Changing a minibinder against a DUF1788 protein, one residue at a time

The target was the DUF1788 domain-containing protein from a Leptospiraceae bacterium.

Target sequence: MFLNCTAHKLTEEQINTIRELYTEVIVELKDDNSILHSKLVNCPSEIGELQELARNLLEYLKVKYSESKGKLVIHFPIGSPAFNALFFRHQERENLPLCFVFSHTERKSVDEKQEDGSVIKRSIFQFVKFIEI

Starting binder sequence: SRAEELFEAAEGDKELMQAALALLFKFLLRSEFADEEELQAVVDTLDRWIEELGLPEQEERQLRAVMREIVEEQREAIRRRAAQ

All structures and binding effects described here were predicted by computation, and none was measured in a laboratory.

The first step, E15Y in the binder's second helix, left predicted affinity about the same. The glutamate had only grazed the target's H8 and F102, whereas the tyrosine hydrogen-bonded to H8 and rested against the target's P77. These new contacts brought no evident benefit, and the starting design remained the incumbent, the best design so far.

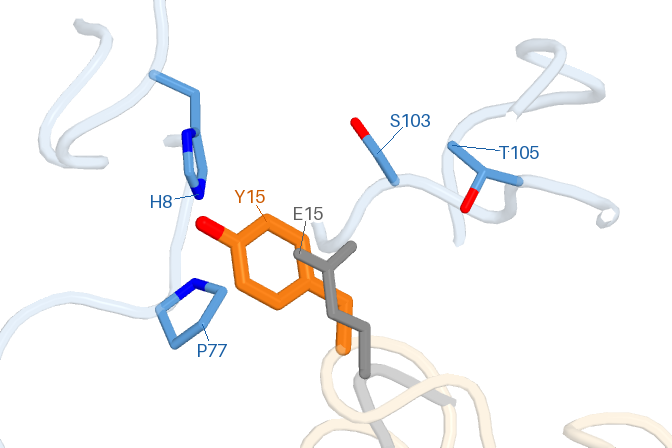
E15Y is shown with target residues H8, P77, S103 and T105, with the old side chain in gray, the new one in orange and the target's residues in blue. Here and below, any dashes link polar atoms that lie close in one sampled model; the description keeps to bonds found in a majority of the models.

With V66W, in the fourth helix, the binder was predicted to bind far worse. The valine had sat against the target's A85 and L86. Tryptophan kept those contacts and also reached I47, A82 and R89, but the binder's Q62 lost its packing with target S45, and its L63 lost target P81. The bulky ring probably disturbed a close fit, and new contacts from the binder's Q18 and E59 did not make up for it. Valine stayed.

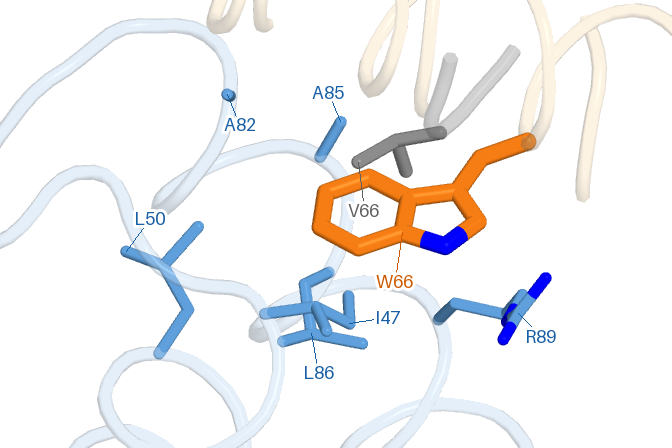
V66W is shown with target residues I47, L50, A82, A85, L86 and R89.

R30F, in the second helix, decreased predicted affinity. The arginine had both lain against the target's E92 and formed a salt bridge with it. Phenylalanine preserved the packing but had no charge to offer, and the binder's K26 lost its own salt bridge to E92 as well. This acidic spot seemed to prefer positive partners, and the change was dropped.

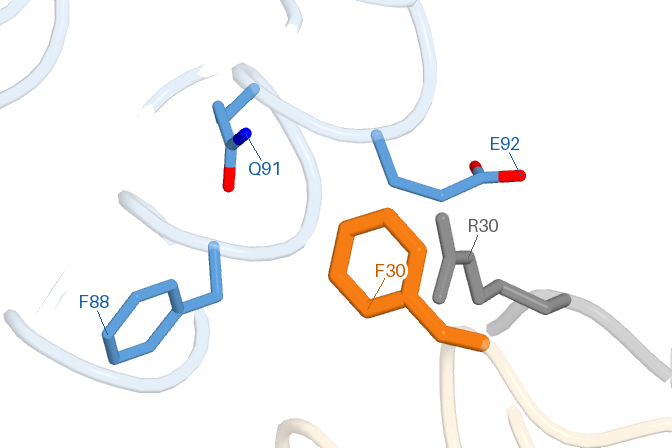
R30F is shown with target residues F88, Q91 and E92.

Next came E73L in the fourth helix, which was predicted to bind worse. The glutamate had formed salt bridges with the target's R89 and R93, while leucine merely brushed R89. Losing the negative charge beside these arginines was the likely cost, so the incumbent kept its glutamate.

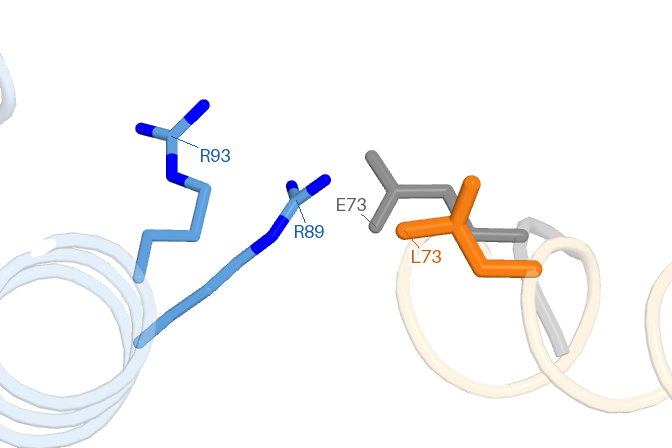
E73L is shown with target residues R89 and R93.

Predicted affinity decreased with Q18V, in the second helix. The glutamine had made only glancing contact with the target's P77 and F102. Valine settled against target N84, and the binder's K26 gained packing with target E92. The contacts did not explain the loss, although valine's branched side chain is generally less suited to a helix than glutamine's. The change was set aside.

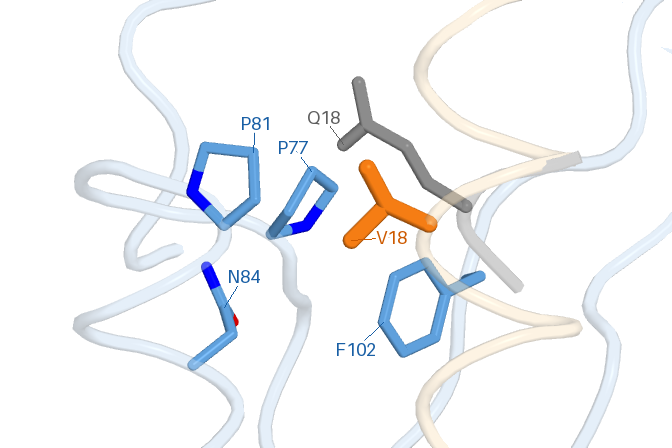
Q18V is shown with target residues P77, P81, N84 and F102.

The binder carrying L29V, also in the second helix, was predicted to bind better. Valine lay against the target's R89 and E92 just as leucine had, and the binder's K26 gained packing with E92. The shorter side chain may have let the helix sit more comfortably against these long, charged residues. The K26 contact alone was not a sufficient explanation, since it had also appeared with Q18V. The L29V design became the incumbent.

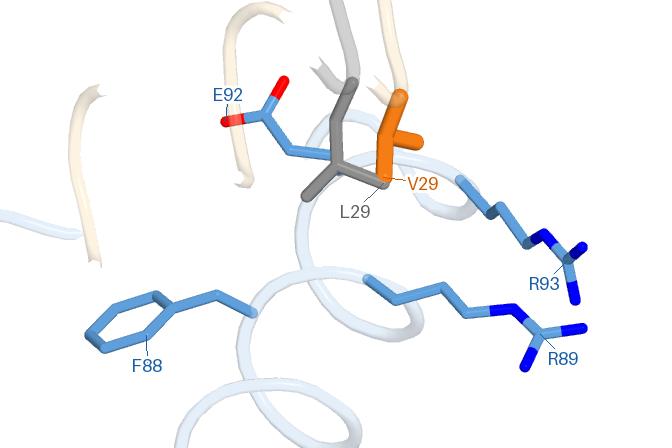
L29V is shown with target residues F88, R89, E92 and R93.

On this new background, I70V in the fourth helix made little difference to predicted affinity. Both side chains leaned on the target's R89. The binder's F25 gained contact with that arginine, while its Q62 lost packing with target S45. The extra methyl group of isoleucine appeared dispensable, but removing it offered no advantage, and the incumbent stood.

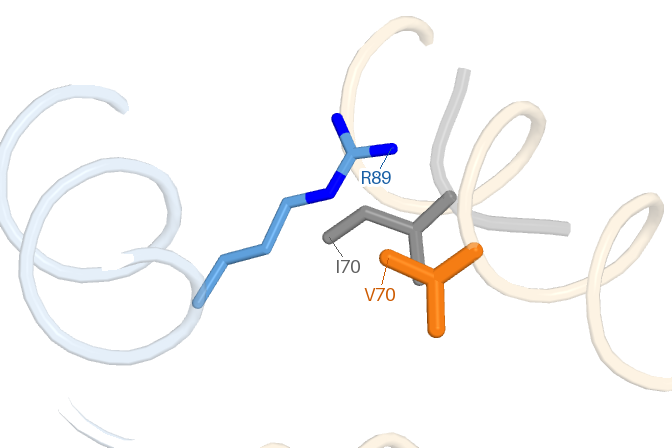
I70V is shown with target residue R89.

E73K decreased predicted affinity sharply. The glutamate's salt bridges to the target's R89 and R93 disappeared, and the lysine placed a positive charge close to R93. Elsewhere, the binder's Q62 picked up target I47 and its Q18 lost target P77. Together with E73L, this suggested a simple electrostatic reading: removing the attraction was costly, and replacing it with repulsion was costlier. Glutamate was retained.

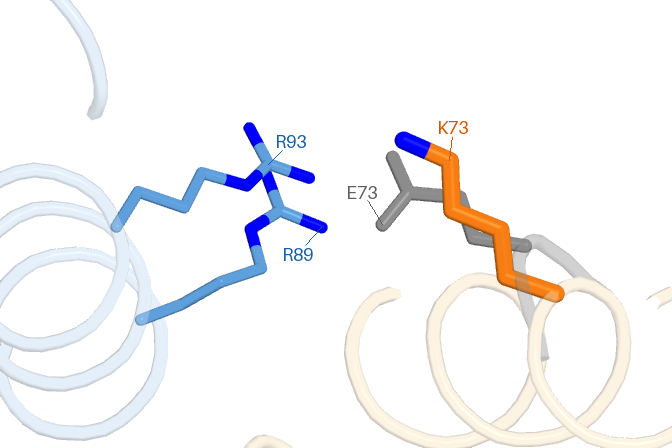
E73K is shown with target residues R89 and R93.

A design with V66L was predicted to bind much worse. Leucine touched the target's I47, A82 and L86 but gave up valine's contact with A85, and the whole binder moved on the target. The binder's L6 traded target I131 for H104, its L16 lost H104, and its E15 lost P77. Its E11 formed a salt bridge with target R107 and its R2 met I131, without rescuing the result. As with tryptophan, the likely problem was too little room for a side chain larger than valine. The change was rejected.

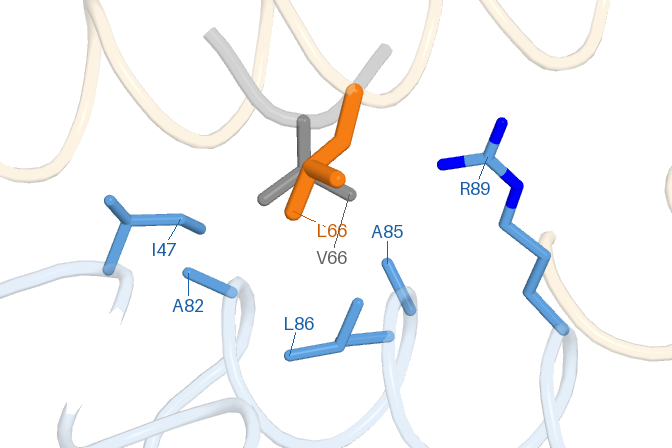
V66L is shown with target residues I47, A82, A85, L86 and R89.

E69Q, in the fourth helix, left predicted affinity essentially unchanged. The glutamate had formed a salt bridge with the target's R89, whereas the neutral glutamine only skimmed I47, Q51 and R89. This bridge evidently mattered less than those of the binder's E73, perhaps because E73 was still there to pair with R89. The incumbent was unchanged.

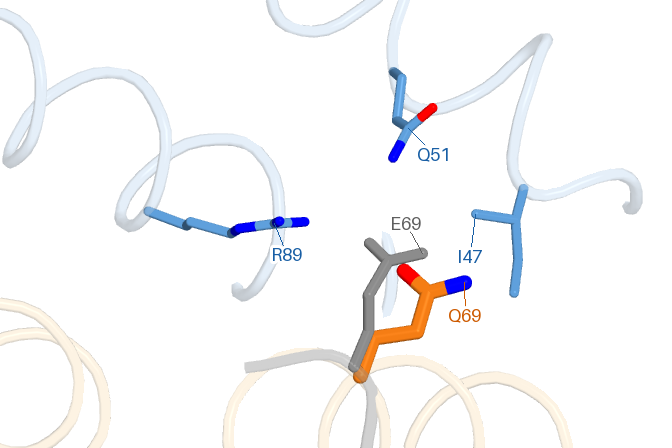
E69Q is shown with target residues I47, Q51 and R89.

At the same position, E69P was predicted to bind about as well as the incumbent. Proline gave up the bridge to target R89 and made no lasting contact of its own, while the binder's Q62 gained packing with target L50 and A82. The result again suggested that the bridge was dispensable. Proline usually disrupts helices, however, so its apparent tolerance deserved caution. It was not carried forward.

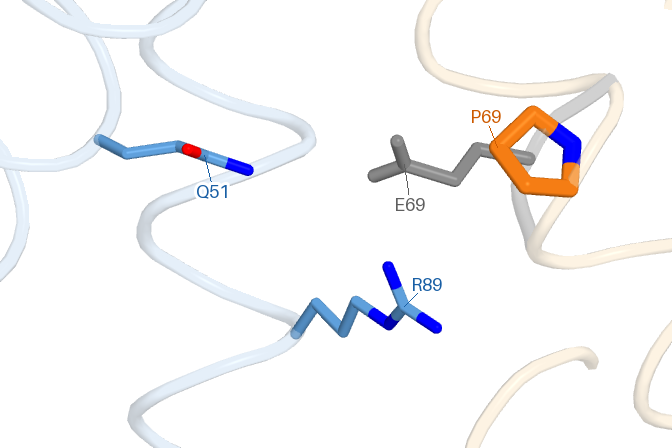
E69P is shown with target residues Q51 and R89.

L63A, in the fourth helix, was predicted to bind worse. Leucine had covered the target's P81, but alanine scarcely reached P81 or A82. Other contacts rearranged: the binder's L21, A22 and R30 gained some, while its L6 lost target I131 and its E15 and Q18 lost target P77. The nonpolar proline ring probably needed a partner with more reach than a methyl group, and leucine stayed.

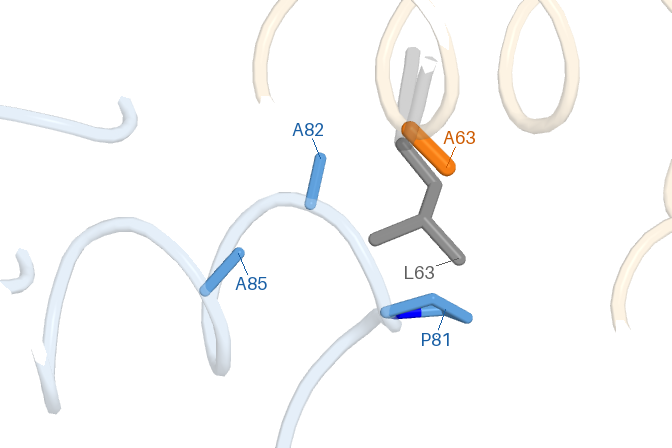
L63A is shown with target residues P81, A82 and A85.

Predicted affinity held steady with L6M, in the first helix. Methionine took over leucine's contact with I131, on a strand of the target. The two side chains are hydrophobic and similar in size, which probably let either do the job. The incumbent kept leucine.

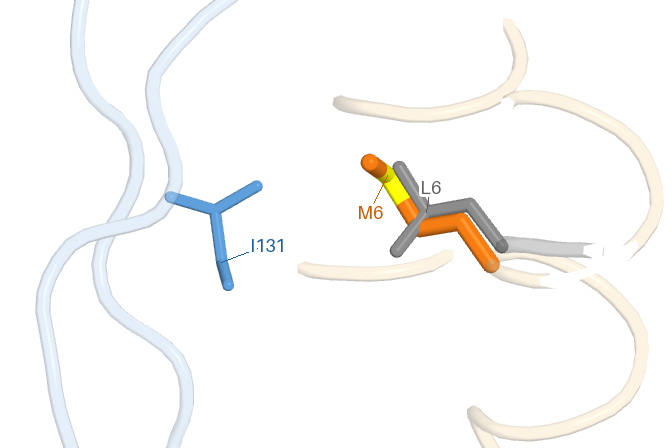
L6M is shown with target residue I131.

R2E, near the start of the same helix, caused a large decrease in predicted affinity. The arginine had hydrogen-bonded to the backbone of the target's E132, and the glutamate found no consistent partner. The binder's Q18 also lost target P77, while its R30 gained packing with target E92. A charged glutamate cannot donate a hydrogen bond as arginine does, and it may also have been repelled by the acidic E132. This step could not separate those effects. Arginine was kept.

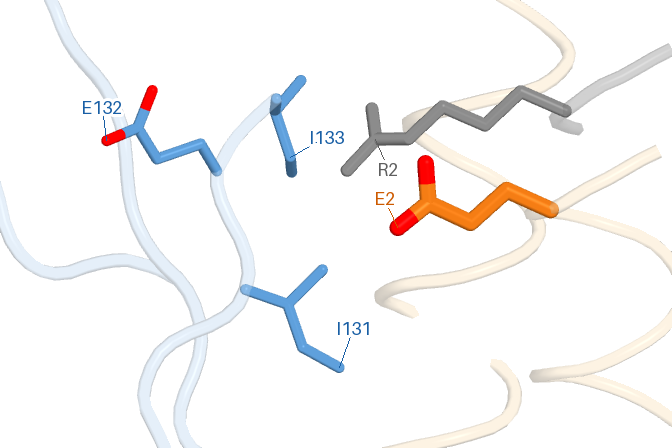
R2E is shown with target residues I131, E132 and I133.

With E15A, predicted affinity was much as before. In the incumbent, the glutamate rested against the target's P77, while alanine made only faint contact with F102 and S103. Since tyrosine had also made little difference, position 15 appeared to tolerate both large and small side chains. The change was not adopted.

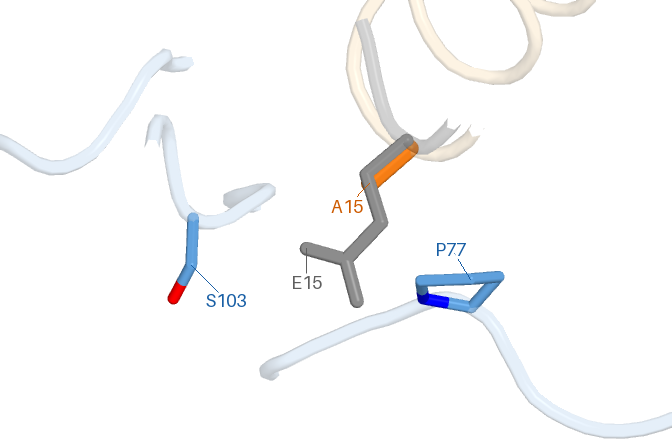
E15A is shown with target residues P77 and S103.

F25L, in the second helix, decreased predicted affinity. Leucine still touched the target's A85, as phenylalanine had, but the binder's L6 lost target I131 and its E15 and Q18 lost target P77. New contacts from the binder's L21, K26 and R30 did not compensate. The broad aromatic ring may have filled the space over the small alanine better and helped to seat the rest of the binder. Phenylalanine remained.

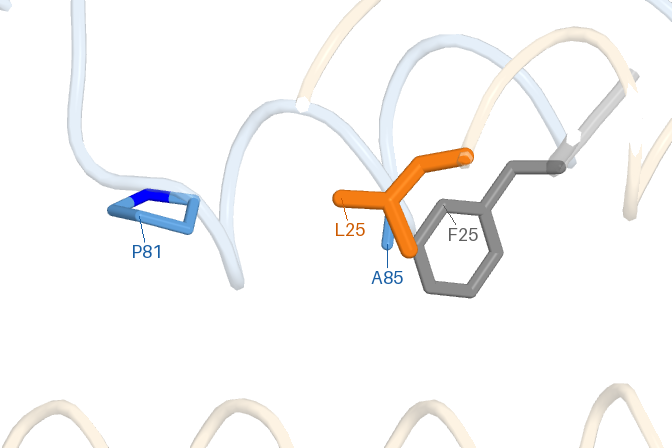
F25L is shown with target residues P81 and A85.

A22N, in the same helix, increased predicted affinity. Alanine had rested against the target's F88. Asparagine kept that contact and added both packing and a hydrogen bond with target N84, while the binder's Q18 moved from target P77 to P81 and N84. The short amide plausibly supplied a polar partner for N84 without crowding F88. This design, now carrying L29V and A22N, became the incumbent.

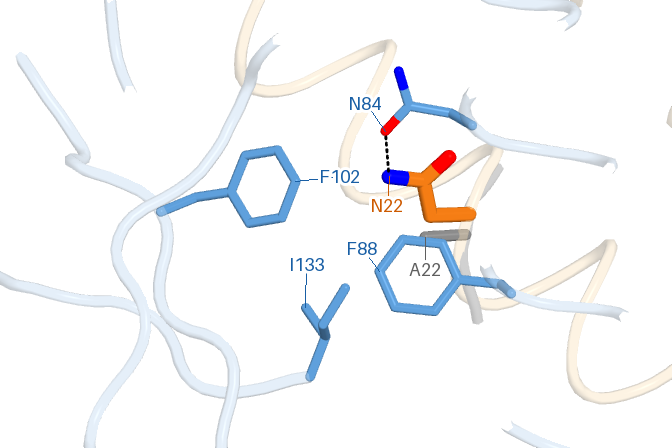
A22N is shown with target residues N84, F88, F102 and I133.

E59D, in the fourth helix, had no appreciable effect on predicted affinity. The glutamate had been only marginally in touch with the target's P81, and the shorter aspartate made no persistent contact. Apparently little depended on this reach, and the incumbent stayed.

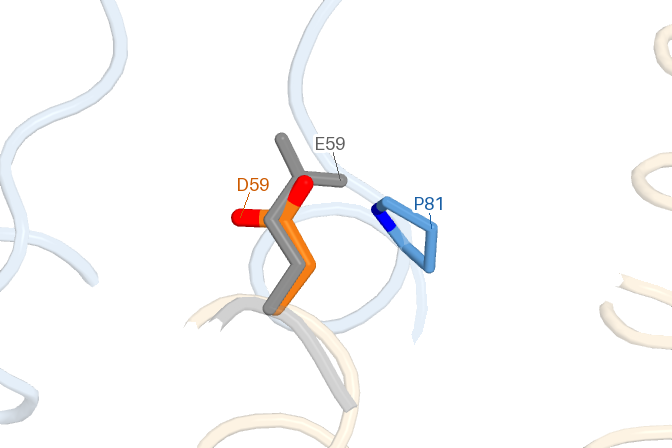
E59D is shown with target residue P81.

The best design overall was therefore the starting binder with L29V and A22N. It was predicted to bind far better than the start, and its interface was modelled with confidence.

Final binder sequence: SRAEELFEAAEGDKELMQAALNLLFKFLVRSEFADEEELQAVVDTLDRWIEELGLPEQEERQLRAVMREIVEEQREAIRRRAAQ

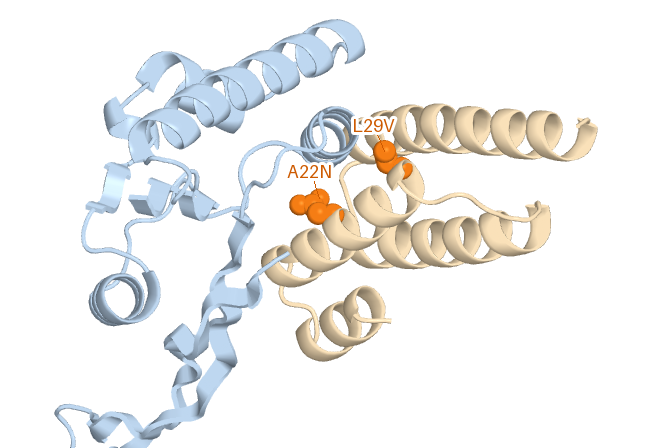
The final complex is shown with the target in pale blue, the binder in pale orange and the side chains that differ from the start as orange spheres.

Against this target, the predictions favored a close fit along the helical surface from P81 to R93. On the binder, that meant leucine at 63 over target P81, phenylalanine at 25 over A85, and a compact valine at 66 against A85 and L86. The gains came from valine at 29, beside target R89 and E92, and asparagine at 22, hydrogen-bonded to target N84. Glutamine was preferred to valine at 18, for reasons the contacts left unclear.

The predictions also favored matching particular charges and polar groups: glutamate at binder position 73 for target R89 and R93, and arginine at 2 for the backbone of target E132. Arginine outperformed phenylalanine at 30, near target E92, although in the final model it was the binder's K26 that held the salt bridge there. Binder positions 6, 15, 59, 69 and 70 tolerated the changes tried, with 6 and 70 tested only with similar hydrophobic residues. The changes to avoid, by these predictions, were added bulk at 66, charge reversal at 2 or 73, loss of charge at 30 or 73, and smaller side chains at 25 or 63.